Designing a nanobody against an Enterococcus glycosyltransferase

The target is a glycosyltransferase from Enterococcus, possibly just one domain of it: MNILKSNTVTILLSTYNGEKYLVEQIESLIAQKDVEVNILVRDDGSTDATKKILSKYEKFGLIKWYTGKKLGPA

The starting nanobody, numbered sequentially along its chain: QVQLVESGGGLVQAGDSLRLSCAASGRTSSLIVMGWFRQAPGKERERVASILNSNGATDYADSVKGRFTISRDNAKRTLYLQMNTLKPEDTAVYYCAAGRSGSLDYWGQGTQVTVSS

The two are predicted to dock like this:
Amino acid sequence: MNILKSNTVTILLSTYNGEKYLVEQIESLIAQKDVEVNILVRDDGSTDATKKILSKYEKFGLIKWYTGKKLGPA
Amino acid sequence: QVQLVESGGGLVQAGDSLRLSCAASGRTSSLIVMGWFRQAPGKERERVASILNSNGATDYADSVKGRFTISRDNAKRTLYLQMNTLKPEDTAVYYCAAGRSGSLDYWGQGTQVTVSS
């Protein structure tokens, strides 16, 4: 019997207007086996469907996310 | 559109097992995630389990880990929740839900699970 400890990885993503690629990116990160993956996404003020996609994954408990502050030139 | 219909709920005793089914119909090919949620009287709806469409990866609420198993039969387009070692605290209406990129969530009408001590 194997007892797994400290096999948790936290992955930080940032995204901006990523609706075309975000699903594939998130799903590839979650698909890793034998490692518990925690995903935290910062949205940098998207105006496309990015935040809706993030909210859907968060609702199903697969990621956490927040919107970044509108600081500086961005 | 997508329709979700739950079945398999009922009245059982603590320690029993029960399997919920969710039949999905309509345009299901672009769903990215499915899951089970529950709502007990006087409480907010909470996530129970979820499964990714692309690769079958799963996630569970801490309160059900080790007791509940979510699974999918792609040929039958059916989502399952196997619930073992049921407790009175598991009493709730259980909802099947599904999500699509950039669109509304889909929800079933719910099925009652009542666990008596």

All structures and changes in binding here come from computation, not measurement.

The first mutant is D105->Y in CDR3, where the aspartate forms salt bridges with target K56 and K59. It is predicted to bind about as tightly as the starting design, which remains the incumbent. The nanobody docks differently, with the tyrosine against target E36, so the tie says little about what the salt bridges are worth.

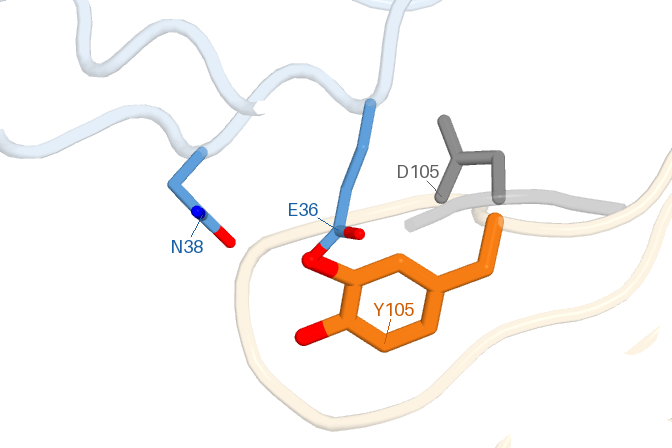
D105->Y near target E36 and N38, with the old binder laid onto the new pose, the old side chain gray, the new one orange and target residues blue. Dashes in these pictures mark polar contacts in a single prediction; the text follows the consensus of the predictions, so the two can differ.

S103->Y replaces a CDR3 serine whose backbone hydrogen-bonds to target K56. The predicted effect is unfavorable. No reliable pose emerges, so it is only a guess that the ring is too bulky here.

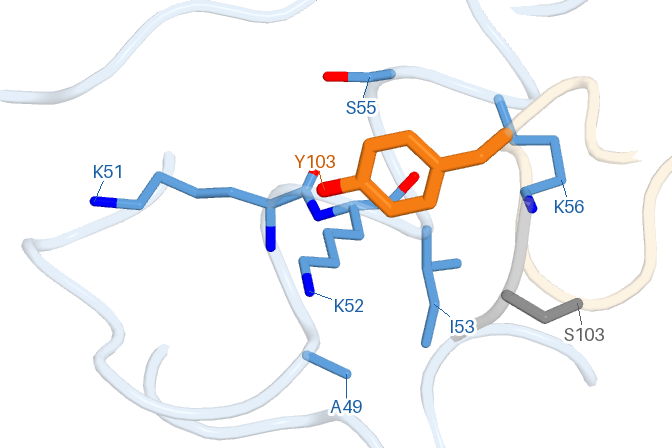
S103->Y laid onto the earlier pose, near target K52, I53 and K56.

I32->R puts a charge in CDR1, where the isoleucine rests against target Y57. Introduced into the incumbent, it produces a computed loss in binding. The mutant cannot be placed with confidence, but a nonpolar contact plausibly suits arginine poorly.

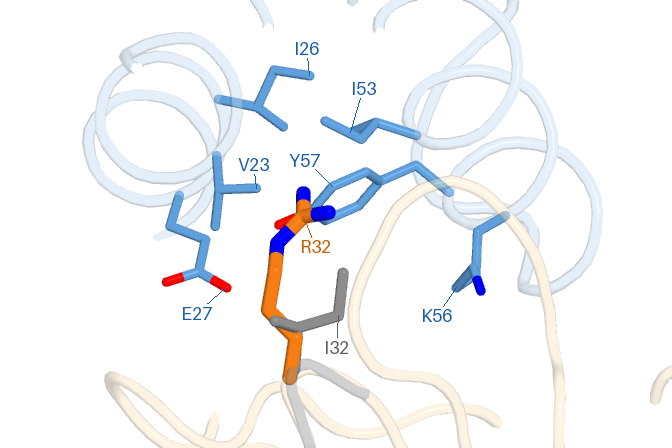
I32->R laid onto the earlier pose, near target E27 and Y57.

S50->D alters a CDR2 serine that lies against target F60 and hydrogen-bonds to its backbone. This mutant is expected to bind less tightly than the incumbent. Its docking is uncertain, though a carboxylate would probably be costly to bury beside a phenyl ring.

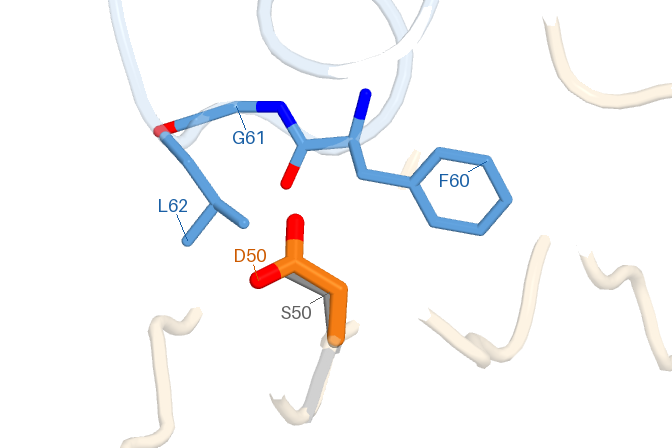
S50->D laid onto the earlier pose, near target F60, G61 and L62.

D105->N keeps the aspartate's shape but removes the charge that pairs with target K56 and K59. The prediction is neutral. The pose again changes, and the asparagine touches and hydrogen-bonds to target E36. Both substitutions here suggest that the aspartate helps select an orientation without being essential.

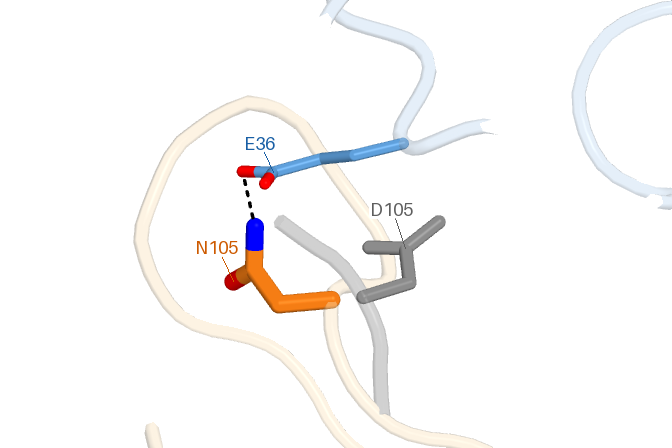
D105->N beside target E36, with the old binder laid onto the new pose.

S54->R replaces a CDR2 serine that hydrogen-bonds to target E27. It produces no net change in predicted binding. The arginine only grazes target E24 and E27, so the opposite charges apparently never settle into a salt bridge.

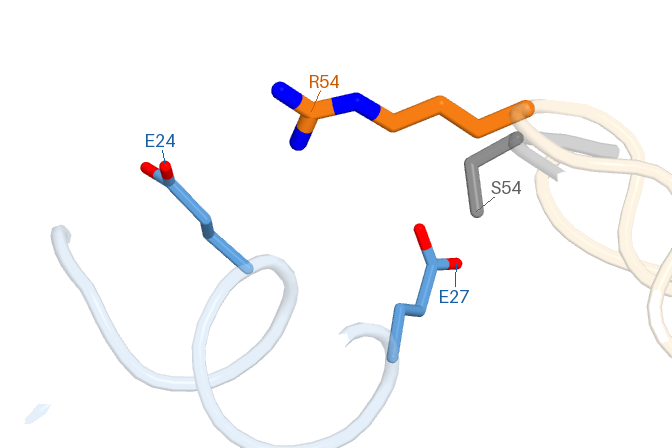
S54->R with target E24 and E27.

A57->R lengthens a CDR2 residue that scarcely reaches target I30. The mutant is predicted to bind more tightly and becomes the incumbent. The arginine hydrogen-bonds to the backbone of target V37, while binder L104 settles against target K56 and F60. This seems to outweigh the loss of binder R47's hydrogen bond to target F60 and of the contacts from binder L52 and S54 to target E27.

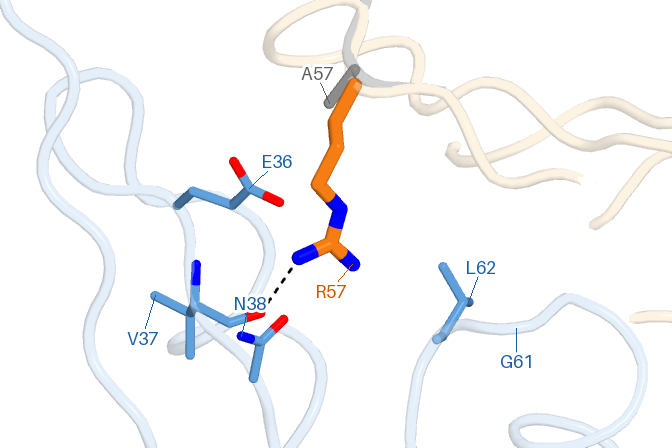
A57->R near target E36, V37 and N38, with the old binder laid onto the new pose.

V33->T changes a CDR1 valine that sits against target F60 and L62. The computed verdict is unfavorable, and no dependable pose results. Since threonine is nearly the same size, the likely trouble is a hydroxyl where the hydrophobic patch prefers a methyl.

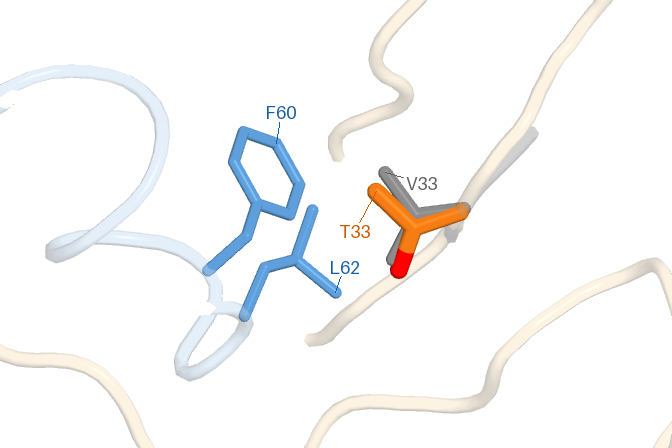
V33->T laid onto the earlier pose, beside target F60 and L62.

G99->L/S103->V changes two CDR3 residues, a glycine that just brushes target F60 and a serine that now has no steady contact. The pair produces a predicted gain and is carried forward. The leucine lies across target K56, Y57 and F60, while the valine meets target I53 and makes a backbone hydrogen bond to K56. Binder D105 takes over from L104 against target K56 and F60, and binder S54 reaches target A31. Added nonpolar burial probably helps, but neither substitution can be credited alone.

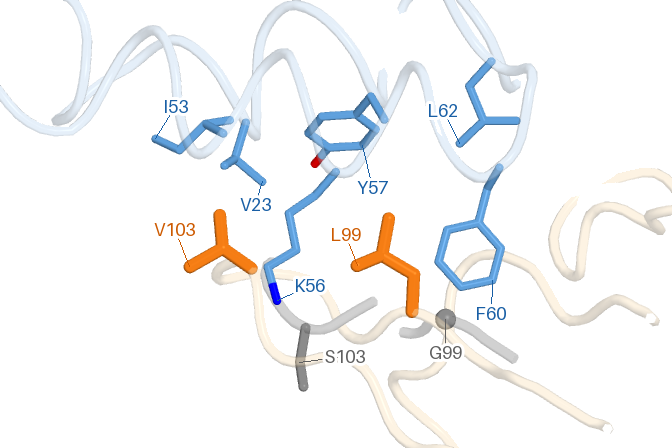
G99->L/S103->V with target I53, K56, Y57 and F60.

L99->S/S101->D removes that leucine from target K56, Y57 and F60 and replaces a CDR3 serine that hydrogen-bonds to target E27. Modelled binding is weaker than the incumbent's. Serine 99 retains only target F60, the aspartate merely skims target V23, and binder D105 loses target F60. Reduced packing, the lost hydrogen bond and repulsion from target E27 could each contribute.

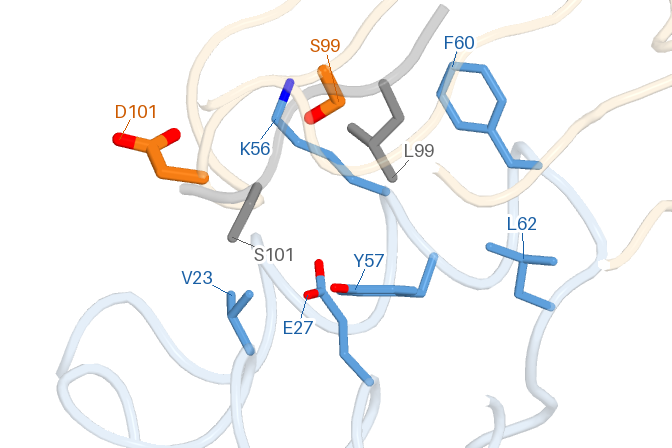
L99->S/S101->D with target V23, E27, Y57 and F60.

S54->V returns to the CDR2 serine, now resting on target A31. The prediction is favorable, and the valine is kept. It touches both A31 and K33 of the target, and the backbone of binder G102 gains a hydrogen bond to target E27, although binder I32 leaves target Y57. A compact nonpolar group may fit this helix end better than serine or the flexible arginine tried in an earlier background.

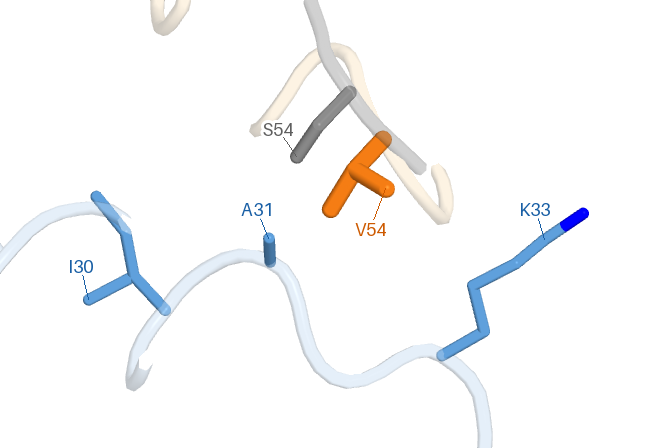
S54->V with target I30, A31 and K33.

R57->W replaces an arginine that by now forms a salt bridge with target E36 and hydrogen-bonds to target N38 and the V37 backbone. Computed binding is essentially unchanged, so the arginine stays. The tryptophan lies against target K5, V35 and E36, while binder R47 loses a hydrogen bond to the backbone of target K59. Broader packing apparently compensates for the polar contacts.

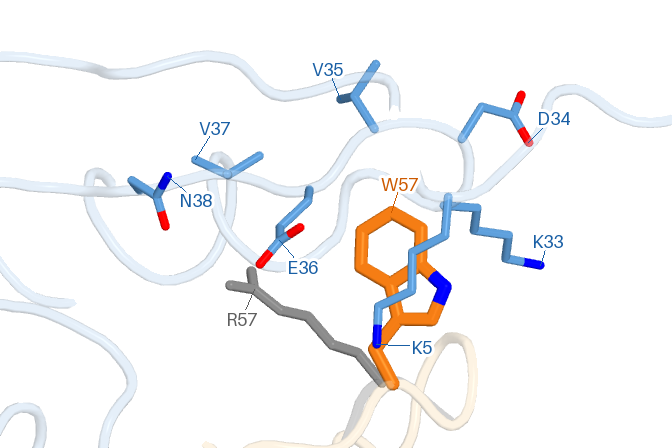
R57->W with target K5, V35, E36 and N38.

L52->I moves the branch point of a CDR2 side chain that contacts target I30. The mutant is predicted to bind about as tightly as the incumbent and is not adopted. The isoleucine adds target L62, but binder V54 loses target K33, which looks like an even trade.

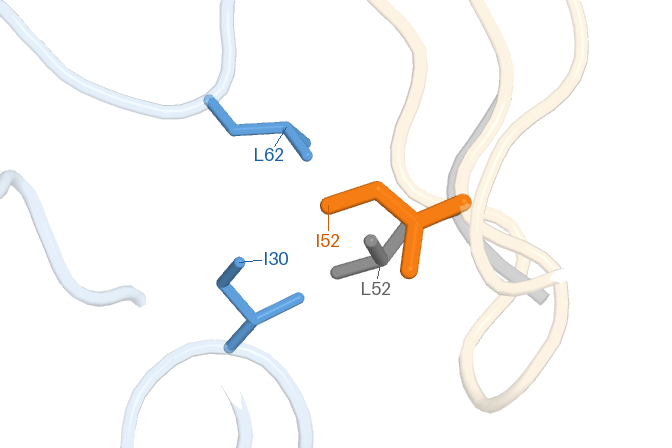
L52->I with target I30 and L62.

R100->L swaps a CDR3 arginine that hardly contacts target E27. The computed effect is favorable, making this the incumbent. The leucine is just as peripheral, so its own contacts do not explain the gain. Binder W107 in the framework now meets target F60, which may reflect an indirect change in how the loop sits.

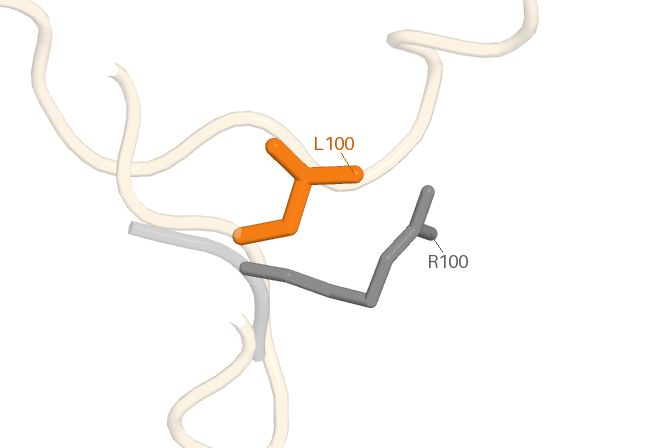
R100->L, with no target residue close enough to be drawn.

I32->L reshapes the CDR1 residue, now lying against target E27. It produces no net change in expected binding, and the isoleucine stays. The leucine keeps that contact and adds target I30, suggesting that either aliphatic shape serves.

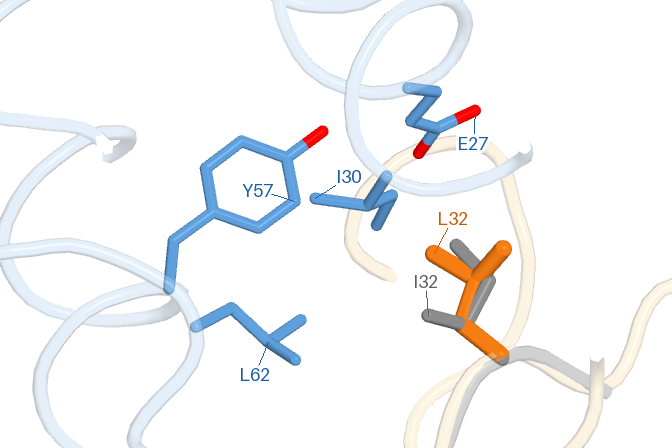
I32->L with target E27, I30, Y57 and L62.

I32->L/A98->G combines the same substitution beside target E27 with the trimming of a CDR3 alanine that only brushes target F60. The mutant is predicted to bind less tightly than the incumbent. The leucine touches target E27, I30 and L62 and the glycine remains marginal, but binder W107 loses target F60. Because I32->L alone is neutral, suspicion falls on the glycine, which may loosen the base of CDR3.

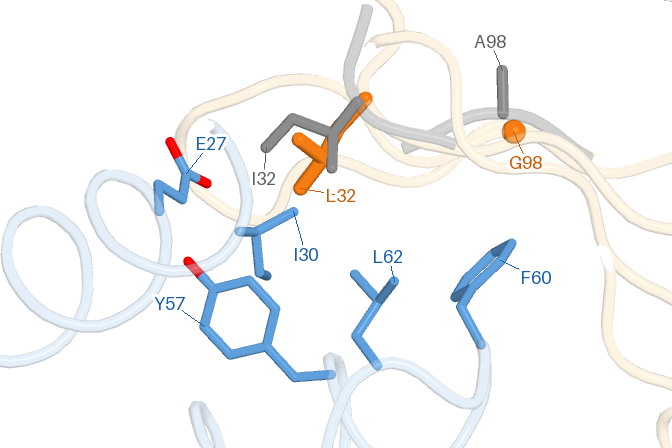
I32->L/A98->G with target E27, I30, F60 and L62.

R57->H shortens the CDR2 arginine, which in this incumbent leans on target E36 and forms a salt bridge with it. The predicted effect is neutral, and the arginine is retained. Histidine keeps the packing without the salt bridge, so, as with tryptophan, reaching this strand seems to matter more than charge.

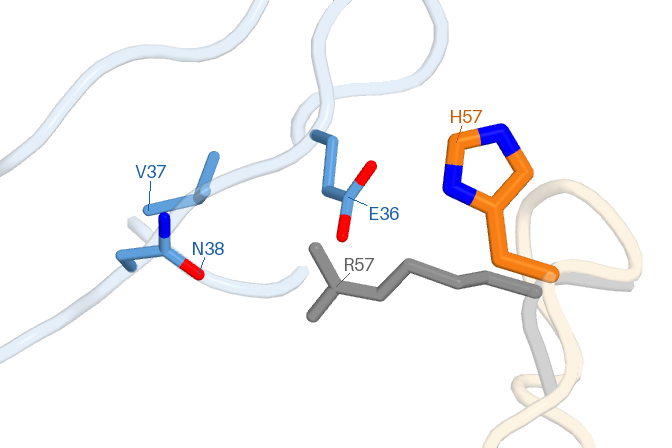
R57->H with target E36, V37 and N38.

The best design carries S54->V/A57->R/G99->L/R100->L/S103->V. It is predicted to bind far better than the start, with moderate confidence in the modelled interface.

Its sequence: QVQLVESGGGLVQAGDSLRLSCAASGRTSSLIVMGWFRQAPGKERERVASILNVNGRTDYADSVKGRFTISRDNAKRTLYLQMNTLKPEDTAVYYCAALLSGVLDYWGQGTQVTVSS

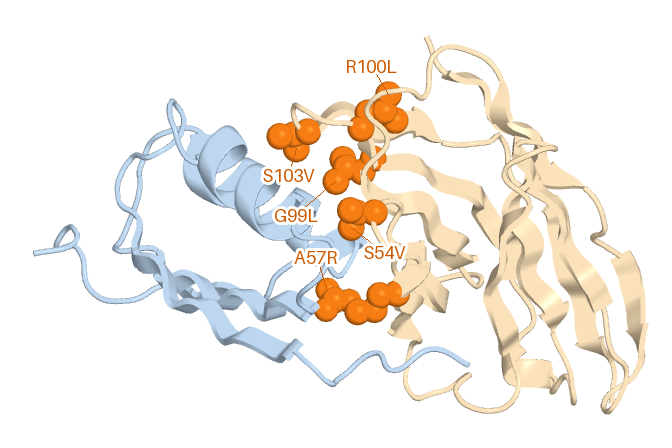
The whole final complex, with the target pale blue, the binder pale orange and side chains that differ from the start as orange spheres.

The predictions favor a binder that surrounds target F60 with largely nonpolar surface, supplied here by binder V33, F37, R47, A97, L99, D105 and W107. Aliphatic side chains at binder 99 and 103, favored as a pair, extend that cover over target K56 and Y57. Polar contacts line the edges: binder S101 and the G102 backbone bond to target E27, binder D105 and the V103 backbone to target K56, and binder R47 to the backbone of target K59.

Elsewhere on the binder, the predictions favor valine at 54, leucine over arginine at 100, and a side chain at 57 large enough to reach target E36, whether arginine, tryptophan or histidine. Positions 32 and 52 accept either leucine or isoleucine. The models argue against arginine at 32, threonine at 33, aspartate at 50, tyrosine at 103, serine at 99 combined with aspartate at 101, and probably glycine at 98.